Q: A phenylalanine juts from one of the target's helices, beside a methionine and a valine. What protein is this?

A: The C-terminal domain-containing protein of the Streptococcus group II intron-interrupted relaxase LtrB, possibly just one domain. Every structure and binding outcome here comes from computation, with nothing measured.

Q: I have these sequences.

Target: MIRQLTNDSRVIPYRRPTVKSLQEKITEINLFIELTEADKKYQDIKDELVKEIAEIDIKLNQINEKIANLNKMAEVLINLKSEDVSSRKLARYDFLKLNLPESITVEQVSEEIRAFQEELNHYLYEYENLIKNLEMFVKVLNDKDFDKKFSIEILLE

Starting 69-residue minibinder: KKKLTLKKIKKLLKDMDDENSDFVNFLEYMIKRVEKKHDDKDGGGDDEEDLIKILLKFVKFFLRVEKEQ

Predicted starting complex, target first:
């Protein structure tokens, strides 16, 4: 059975962070930046983090679209063998409309879905790490001890 | 001089305990950012130097937090 034809809760779809949560973090960074002389450089770091998150979001959406299209193909291939005459007729129409190869199999489509699900999980891991990096950035910048002057000669011999 | 500073920071991170992995992951991200600016030779030396200064502030903050625990 193809996973996309069942509402399997263990399929990990792309989940976007809430817009409110990201806006709150960006507002905190901007308020801090307005109070310091170094705010341009912190703004640049924030902008790059937000840009990287947006780029991964685009990739996640593209992969989800590919998986959705492959799920359509798998559904058509399964319905070609359905016991219901109406389902077979519709599947035959869709098979021809999608211009699918005559030799294509459900097993081939399922393997391609699995490959894209692995790629999705990879980018979800990167997405989560980038959000954690943005959170750490905000946390450290809001710490009152962060901008204290002190020597670092121990690190720079 | 800048390559030596990054090398020392990378060595320091290697010796760190995994219990502070969120700080280590963030510092590794920052090092990657500095290395990206260095490889983009048209990016300007001022931007790389400023990133290194910011990186050192984060390293110093992290080391103080670790020491207090």

A: That minibinder is the first baseline, the best design so far. Replaced residues are always the binder's, and the residues they contact are the target's.

Q: Y29, on helix 2, hydrogen-bonds to target E52. On helix 3, L56 touches I152, while F58 and F61 share V140 and F146. Would you expect Y29M/L56K/F58Y/F61L to destabilise the complex?

A: Yes, it is likely destabilised, with no reliable pose. Losing aromatic rings at 29 and 61 may contribute.

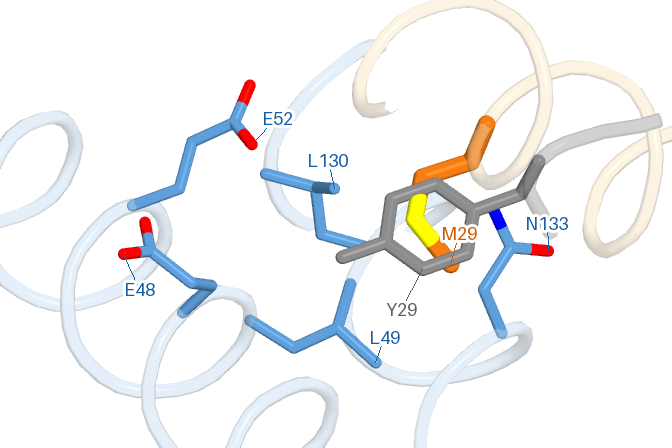
Y29M near target L49, E52 and L130, with the old side chain gray, the new orange and the target blue. These views use one predicted model apiece and draw its polar contacts as dashes; the text goes by what most predictions agree on, which may be fewer bonds.

Q: K8, on helix 1, grazes target L156 and E157; K60, on helix 3, rests on F150 and I152. Does K8E/K60L sacrifice binding strength?

A: Yes, predicted strength falls, and the placement is uncertain. E8 might repel target E157.

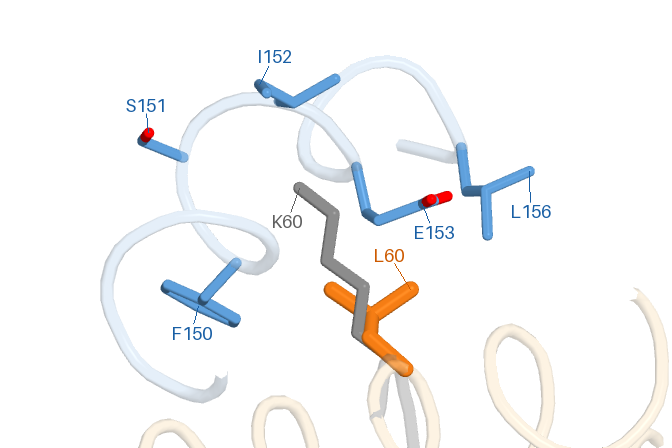
K60L near target F150 and I152.

Q: R33, on helix 2, pairs with target E48. On helix 3, D50 pairs with K41, and I54 touches K41, Y42 and I45. What's the binding outcome of R33K/D50E/I54Q?

A: A predicted reduction, without a dependable pose. The charges are conserved, but polar glutamine may suit I54's hydrophobic neighbours poorly.

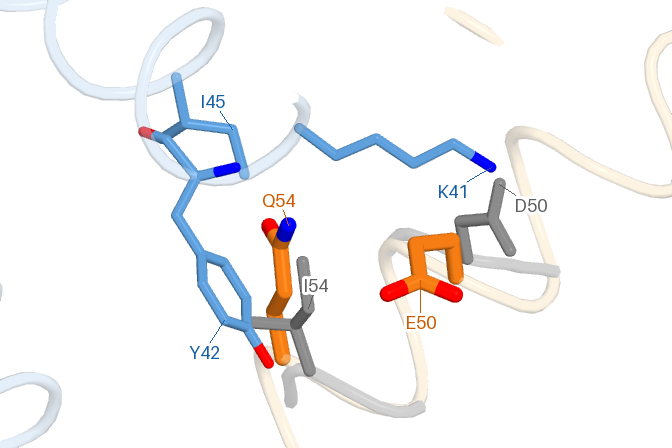
I54Q/D50E near target K41, Y42 and I45.

Q: K8 skims target E157, D50 pairs with K41, and helix 3's V59 has no steady partner. True or false: K8R/D50E/V59N would cost some binding.

A: True, predicted binding is lost, and no clear pose emerges. The old contacts don't explain why.

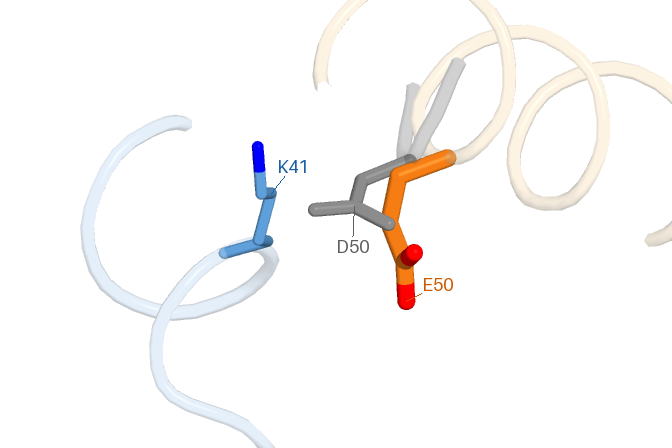
D50E near target K41.

Q: On helix 2, F26 lies against target N133, M136 and F137, and M30 against I45. Would you expect F26P/M30Y to destabilise the complex?

A: Yes, likely severely, with no trustworthy pose. Proline lacks the backbone hydrogen-bond donor a helix needs and probably distorts it.

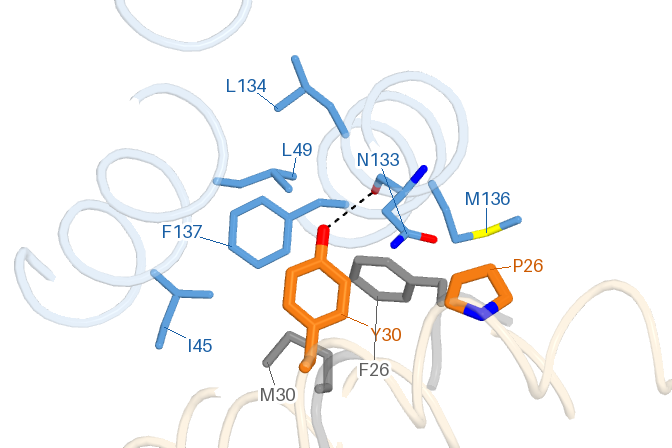
F26P/M30Y near target I45, M136 and F137.

Q: F61 covers target V140, D143 and F146, and nearby R64 forms a salt bridge with D145. Does F61M/R64H sacrifice strength?

A: Yes, predicted strength drops, leaving the pose unresolved. Flexible methionine may cover that patch less well than a flat ring.

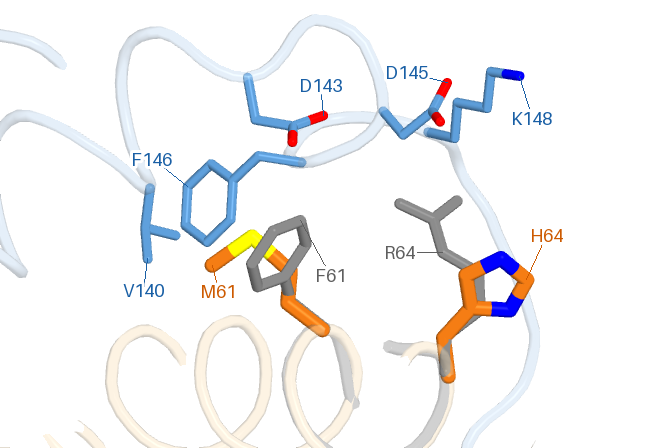
F61M/R64H overlaid on the earlier pose, near target V140, D145 and F146.

Q: F26 meets target N133, M136 and F137; K57, on helix 3, touches F146 and pairs with D147. What's the outcome of F26L/K57S?

A: A predicted improvement, and the new baseline. L26 keeps those partners, and S57 keeps F146 without the salt bridge. Binder F23, F58 and F61 gain V140, Y42 and D145 respectively, while M30 loses its packing on I45. Smaller side chains may let the helices settle closer, though neither replacement is isolated.

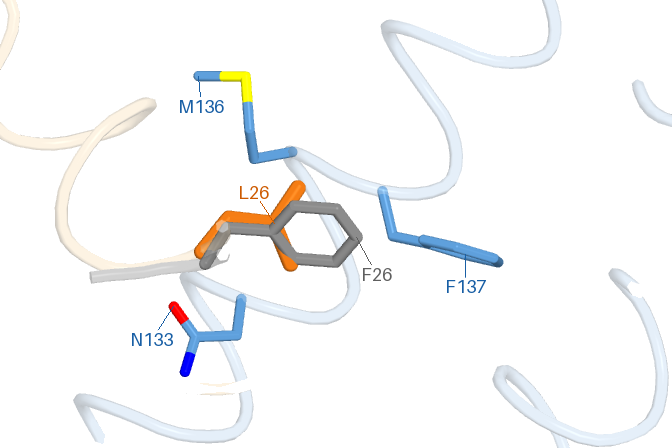
F26L near target N133, M136 and F137.

Q: Helix 2's D22, F23 and L26 all touch target M136, and D50 pairs with K41. True or false: D22M/F23I/L26Y/D50I would cost binding.

A: True, much predicted binding is lost, along with any reliable pose. Tyrosine may crowd the spot leucine fills.

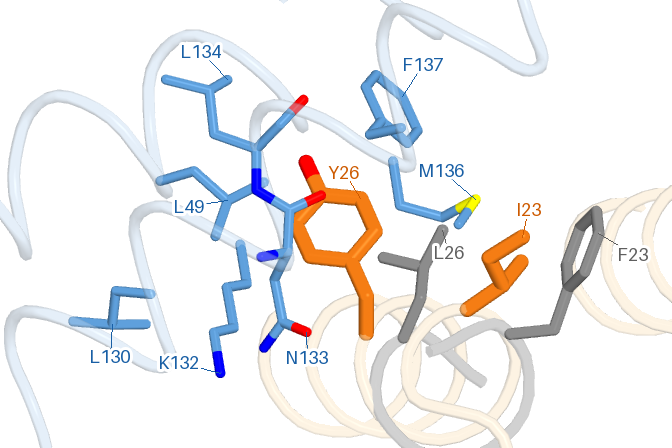
L26Y/F23I overlaid on the earlier pose, near target N133, M136 and F137.

Q: K8 now pairs with target E157, L26 sits against M136 and F137, and L56 brushes I152. Would you expect K8L/L26A/L56M to destabilise the complex?

A: Yes, likely by a lot, and no placement is convincing. Alanine probably leaves a gap at 26.

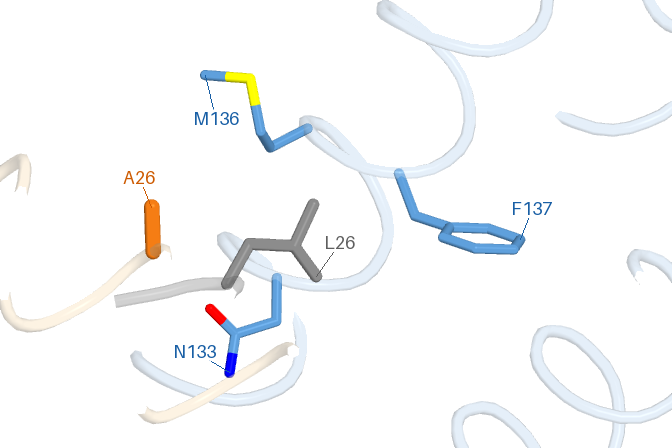
L26A overlaid on the earlier pose, near target M136 and F137.

Q: F23 touches target M136 and V140; F61 spans V140, D143, D145 and F146. Does F23D/F61M sacrifice strength?

A: Yes, predicted strength falls sharply, with no settled pose. Both rings around target V140 disappear, and aspartate is also a poor helix former.

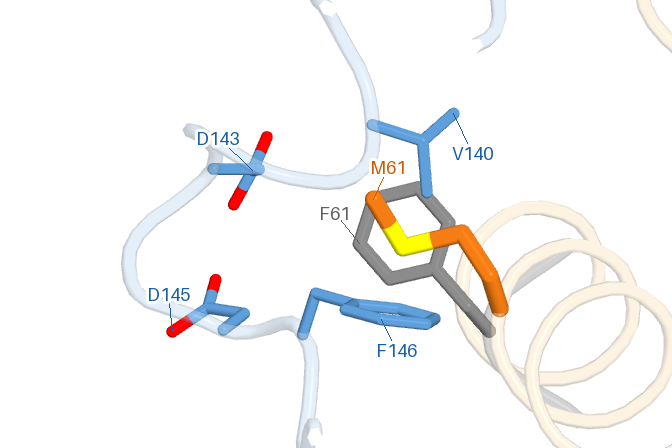
F61M overlaid on the earlier pose, near target V140 and F146.

Q: L26 touches target M136, Y29 hydrogen-bonds to E52, and F58 nestles among Y42, F137, V140, L141 and F146. What's the outcome of L26F/Y29H/F58D?

A: A large predicted reduction, without a credible pose. L26F merely restores the starting residue; burying a charge at 58 is the likelier problem.

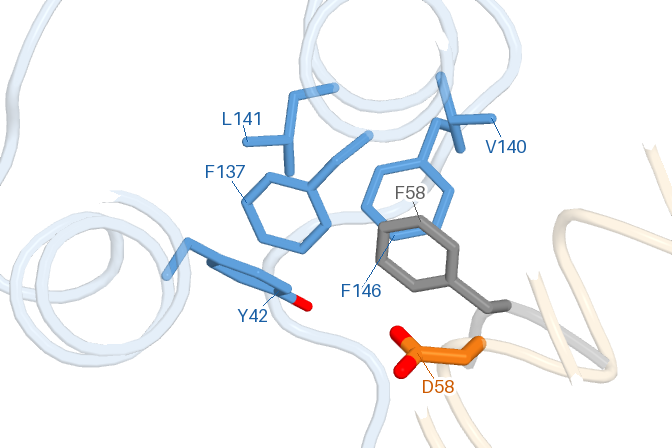
F58D overlaid on the earlier pose, near target F137, L141 and F146.

Q: L26 and F58 share target F137, while R33 and I54 share I45. True or false: L26R/R33Y/I54T/F58Q would cost binding.

A: True, predicted binding drops heavily, and the pose is uncertain. Charged or polar groups at 26, 54 and 58 probably spoil the hydrophobic centre.

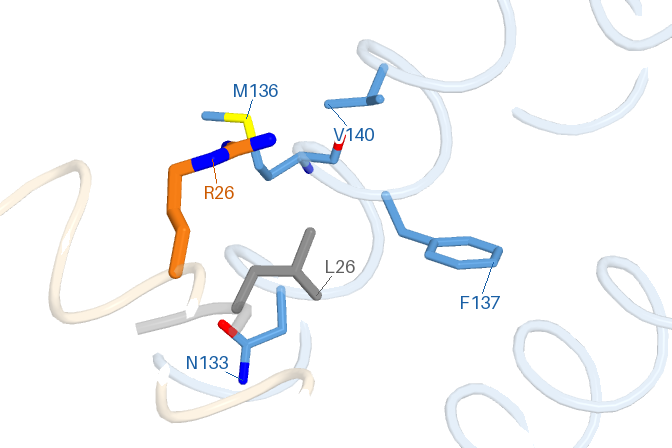
L26R overlaid on the earlier pose, near target M136 and F137.

Q: K8 and D50 form salt bridges with target E157 and K41. Would you expect K8Q/D50T to destabilise the complex?

A: No, stability likely stays about the same, so the baseline stands. Q8 loses steady contact, T50 still touches K41, and binder I54 gains F150. Both bridges seem dispensable, perhaps because water competes for exposed charges.

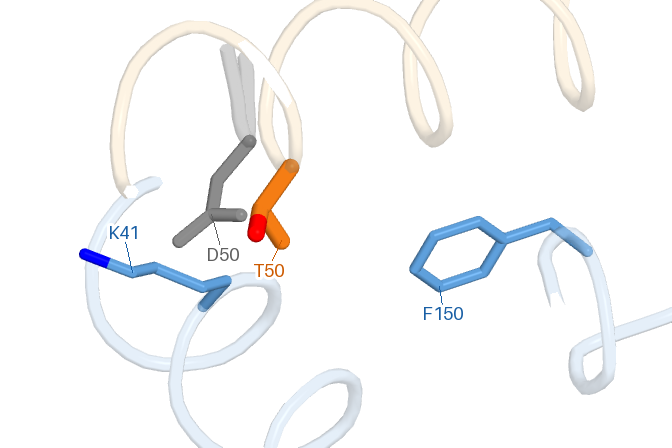
D50T near target K41 and F150.

Q: On helix 2, N25 grazes target N133, and Y29 touches L49, E52 and L130. R64 hydrogen-bonds to D145's backbone. Does N25Q/Y29W/R64E sacrifice strength?

A: No, predicted strength improves, and this mutant becomes the baseline. Q25 hydrogen-bonds to N133 and the backbone of N129. W29 lies across I45, E48, L49 and E52, keeping the hydrogen bond to E52. E64 has no steady partner, and binder R33 loses I45. The longer amide and broader ring plausibly outweigh those losses.

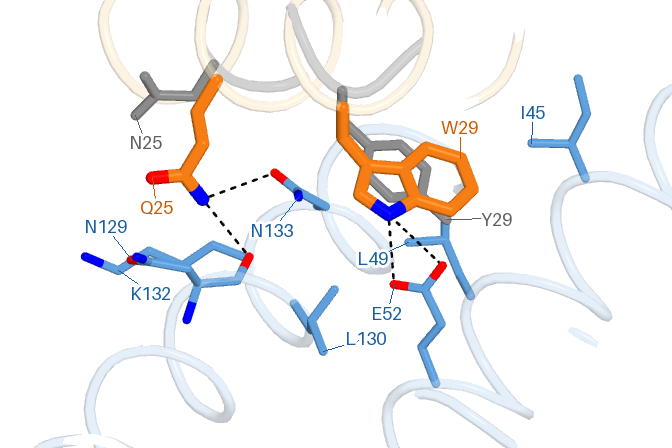
Y29W/N25Q near target I45, L49, E52, N129 and N133.

Q: I54 touches target K41, Y42 and I45; F58 fills the pocket around F137, L141 and F146. What's the outcome of I54T/F58Q?

A: A steep predicted reduction, with no dependable pose. This pair is damaging even without replacements at 26 and 33, probably by stripping away hydrophobic packing.

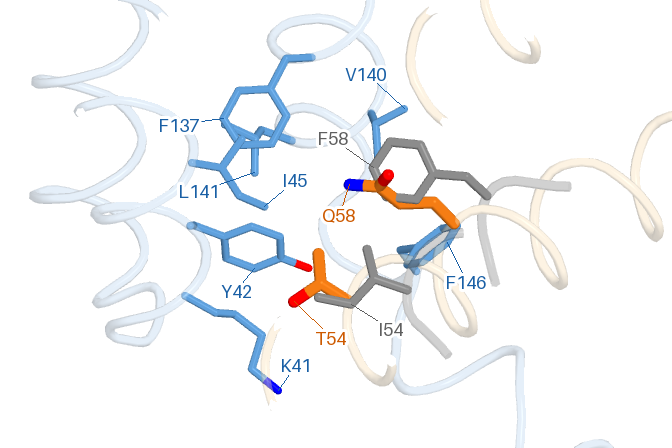
F58Q/I54T near target Y42, I45, F137 and F146.

Q: F23 touches target M136 and V140, helix 2's K36 has no steady partner, D50 pairs with K41, and K60 touches F150. True or false: F23E/K36R/D50I/K60L would cost binding.

A: False; it gains predicted binding and becomes the baseline. R36 forms a salt bridge with E52, while E23, I50 and L60 keep M136, K41 and F150 respectively. Binder F62 gains M136 and V140, perhaps covering for the lost ring; R33 regains I45 and I54 loses K41. D50I and K60L also appear in weaker mutants, so their effect may depend on context.

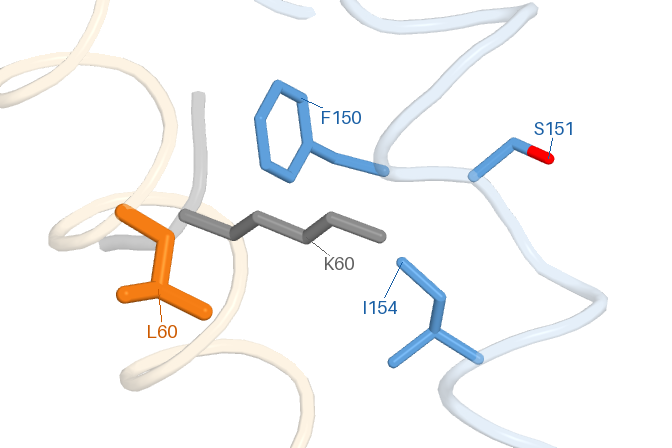
K60L near target F150 and I154.

Q: E28, on helix 2, has no steady partner; L51, on helix 3, touches target I45. Would you expect E28N/L51D to destabilise the complex?

A: No, it is likely stabilised, and both replacements join the baseline. D51 forms a salt bridge with K41, which binder I54 touches again. N28 still lacks a steady contact, so the new charge pair is the likelier cause.

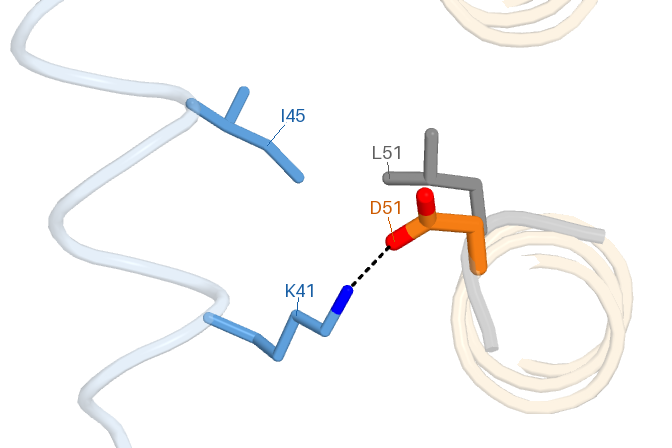
L51D near target K41 and I45.

Q: M30 brushes target I45 and F137, I50 touches K41, and L56 has no steady partner. Does M30R/I50E/L56M sacrifice strength?

A: Yes, predicted strength falls greatly, and the binder sits differently. R30 pairs with E52 and hydrogen-bonds to N133, while E50 and M56 make no lasting contact. Arginine may pull the binder out of position to reach polar partners.

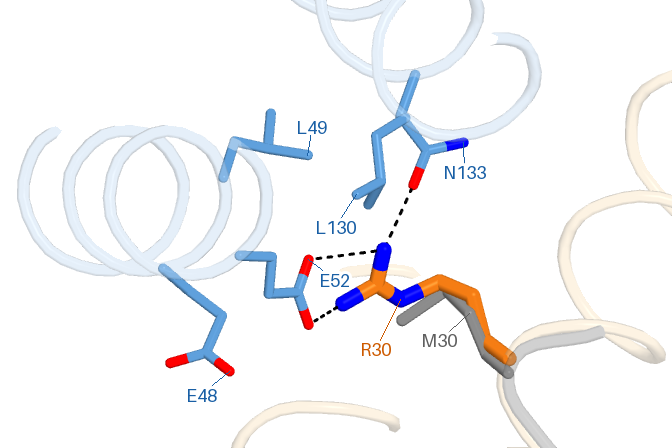
M30R near target E52 and N133, with the old binder overlaid on the new pose.

Q: E23 touches target M136, F58 meets F137, V140, L141 and F146, and E64 now touches F150. What's the outcome of E23D/F58Y/E64D?

A: A large predicted reduction, with no reliable pose. Tyrosine's hydroxyl may be unwelcome in the pocket, and the aspartates may weaken their helices.

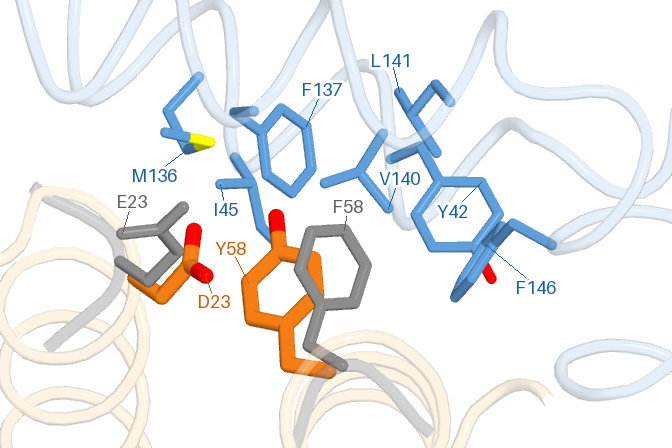
F58Y/E23D overlaid on the earlier pose, near target M136, F137 and F146.

Q: Which design is best overall?

A: The baseline completed by E28N/L51D, which also carries F23E/N25Q/F26L/Y29W/K36R/D50I/K57S/K60L/R64E. Its modelled interface is confident, and its predicted binding far exceeds the start's.

Final sequence: KKKLTLKKIKKLLKDMDDENSDEVQLLNWMIKRVERKHDDKDGGGDDEEIDIKILLSFVLFFLEVEKEQ

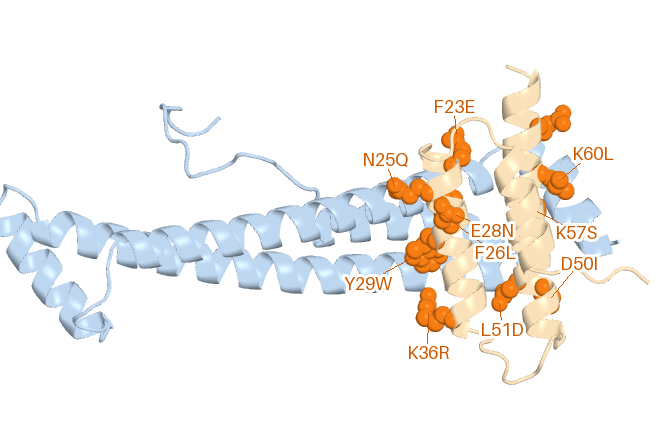
The final complex, target pale blue and binder pale orange, with side chains that differ from the start as orange spheres.

Q: What does this target want from a binder?

A: The predictions favor a hydrophobic centre on helices 2 and 3. Binder F58, F61 and F62 cover the target's M136, F137, V140, L141 and F146, with medium-sized L26 against M136 and F137, and I54 against Y42. Binder W29 offers a broad ring to I45 and L49 and a hydrogen bond to E52.

At the rim, they favor complementary polar groups: binder Q25 for target N129 and N133, R33 and R36 for the acidic E48 and E52, and D47 and D51 for K41.

They disfavor polar groups at binder 54 and 58, proline, arginine, alanine or tyrosine at 26, arginine at 30, aspartate at 23, and losing the ring at 61. Every mutant combines replacements, so each single-position preference remains an inference.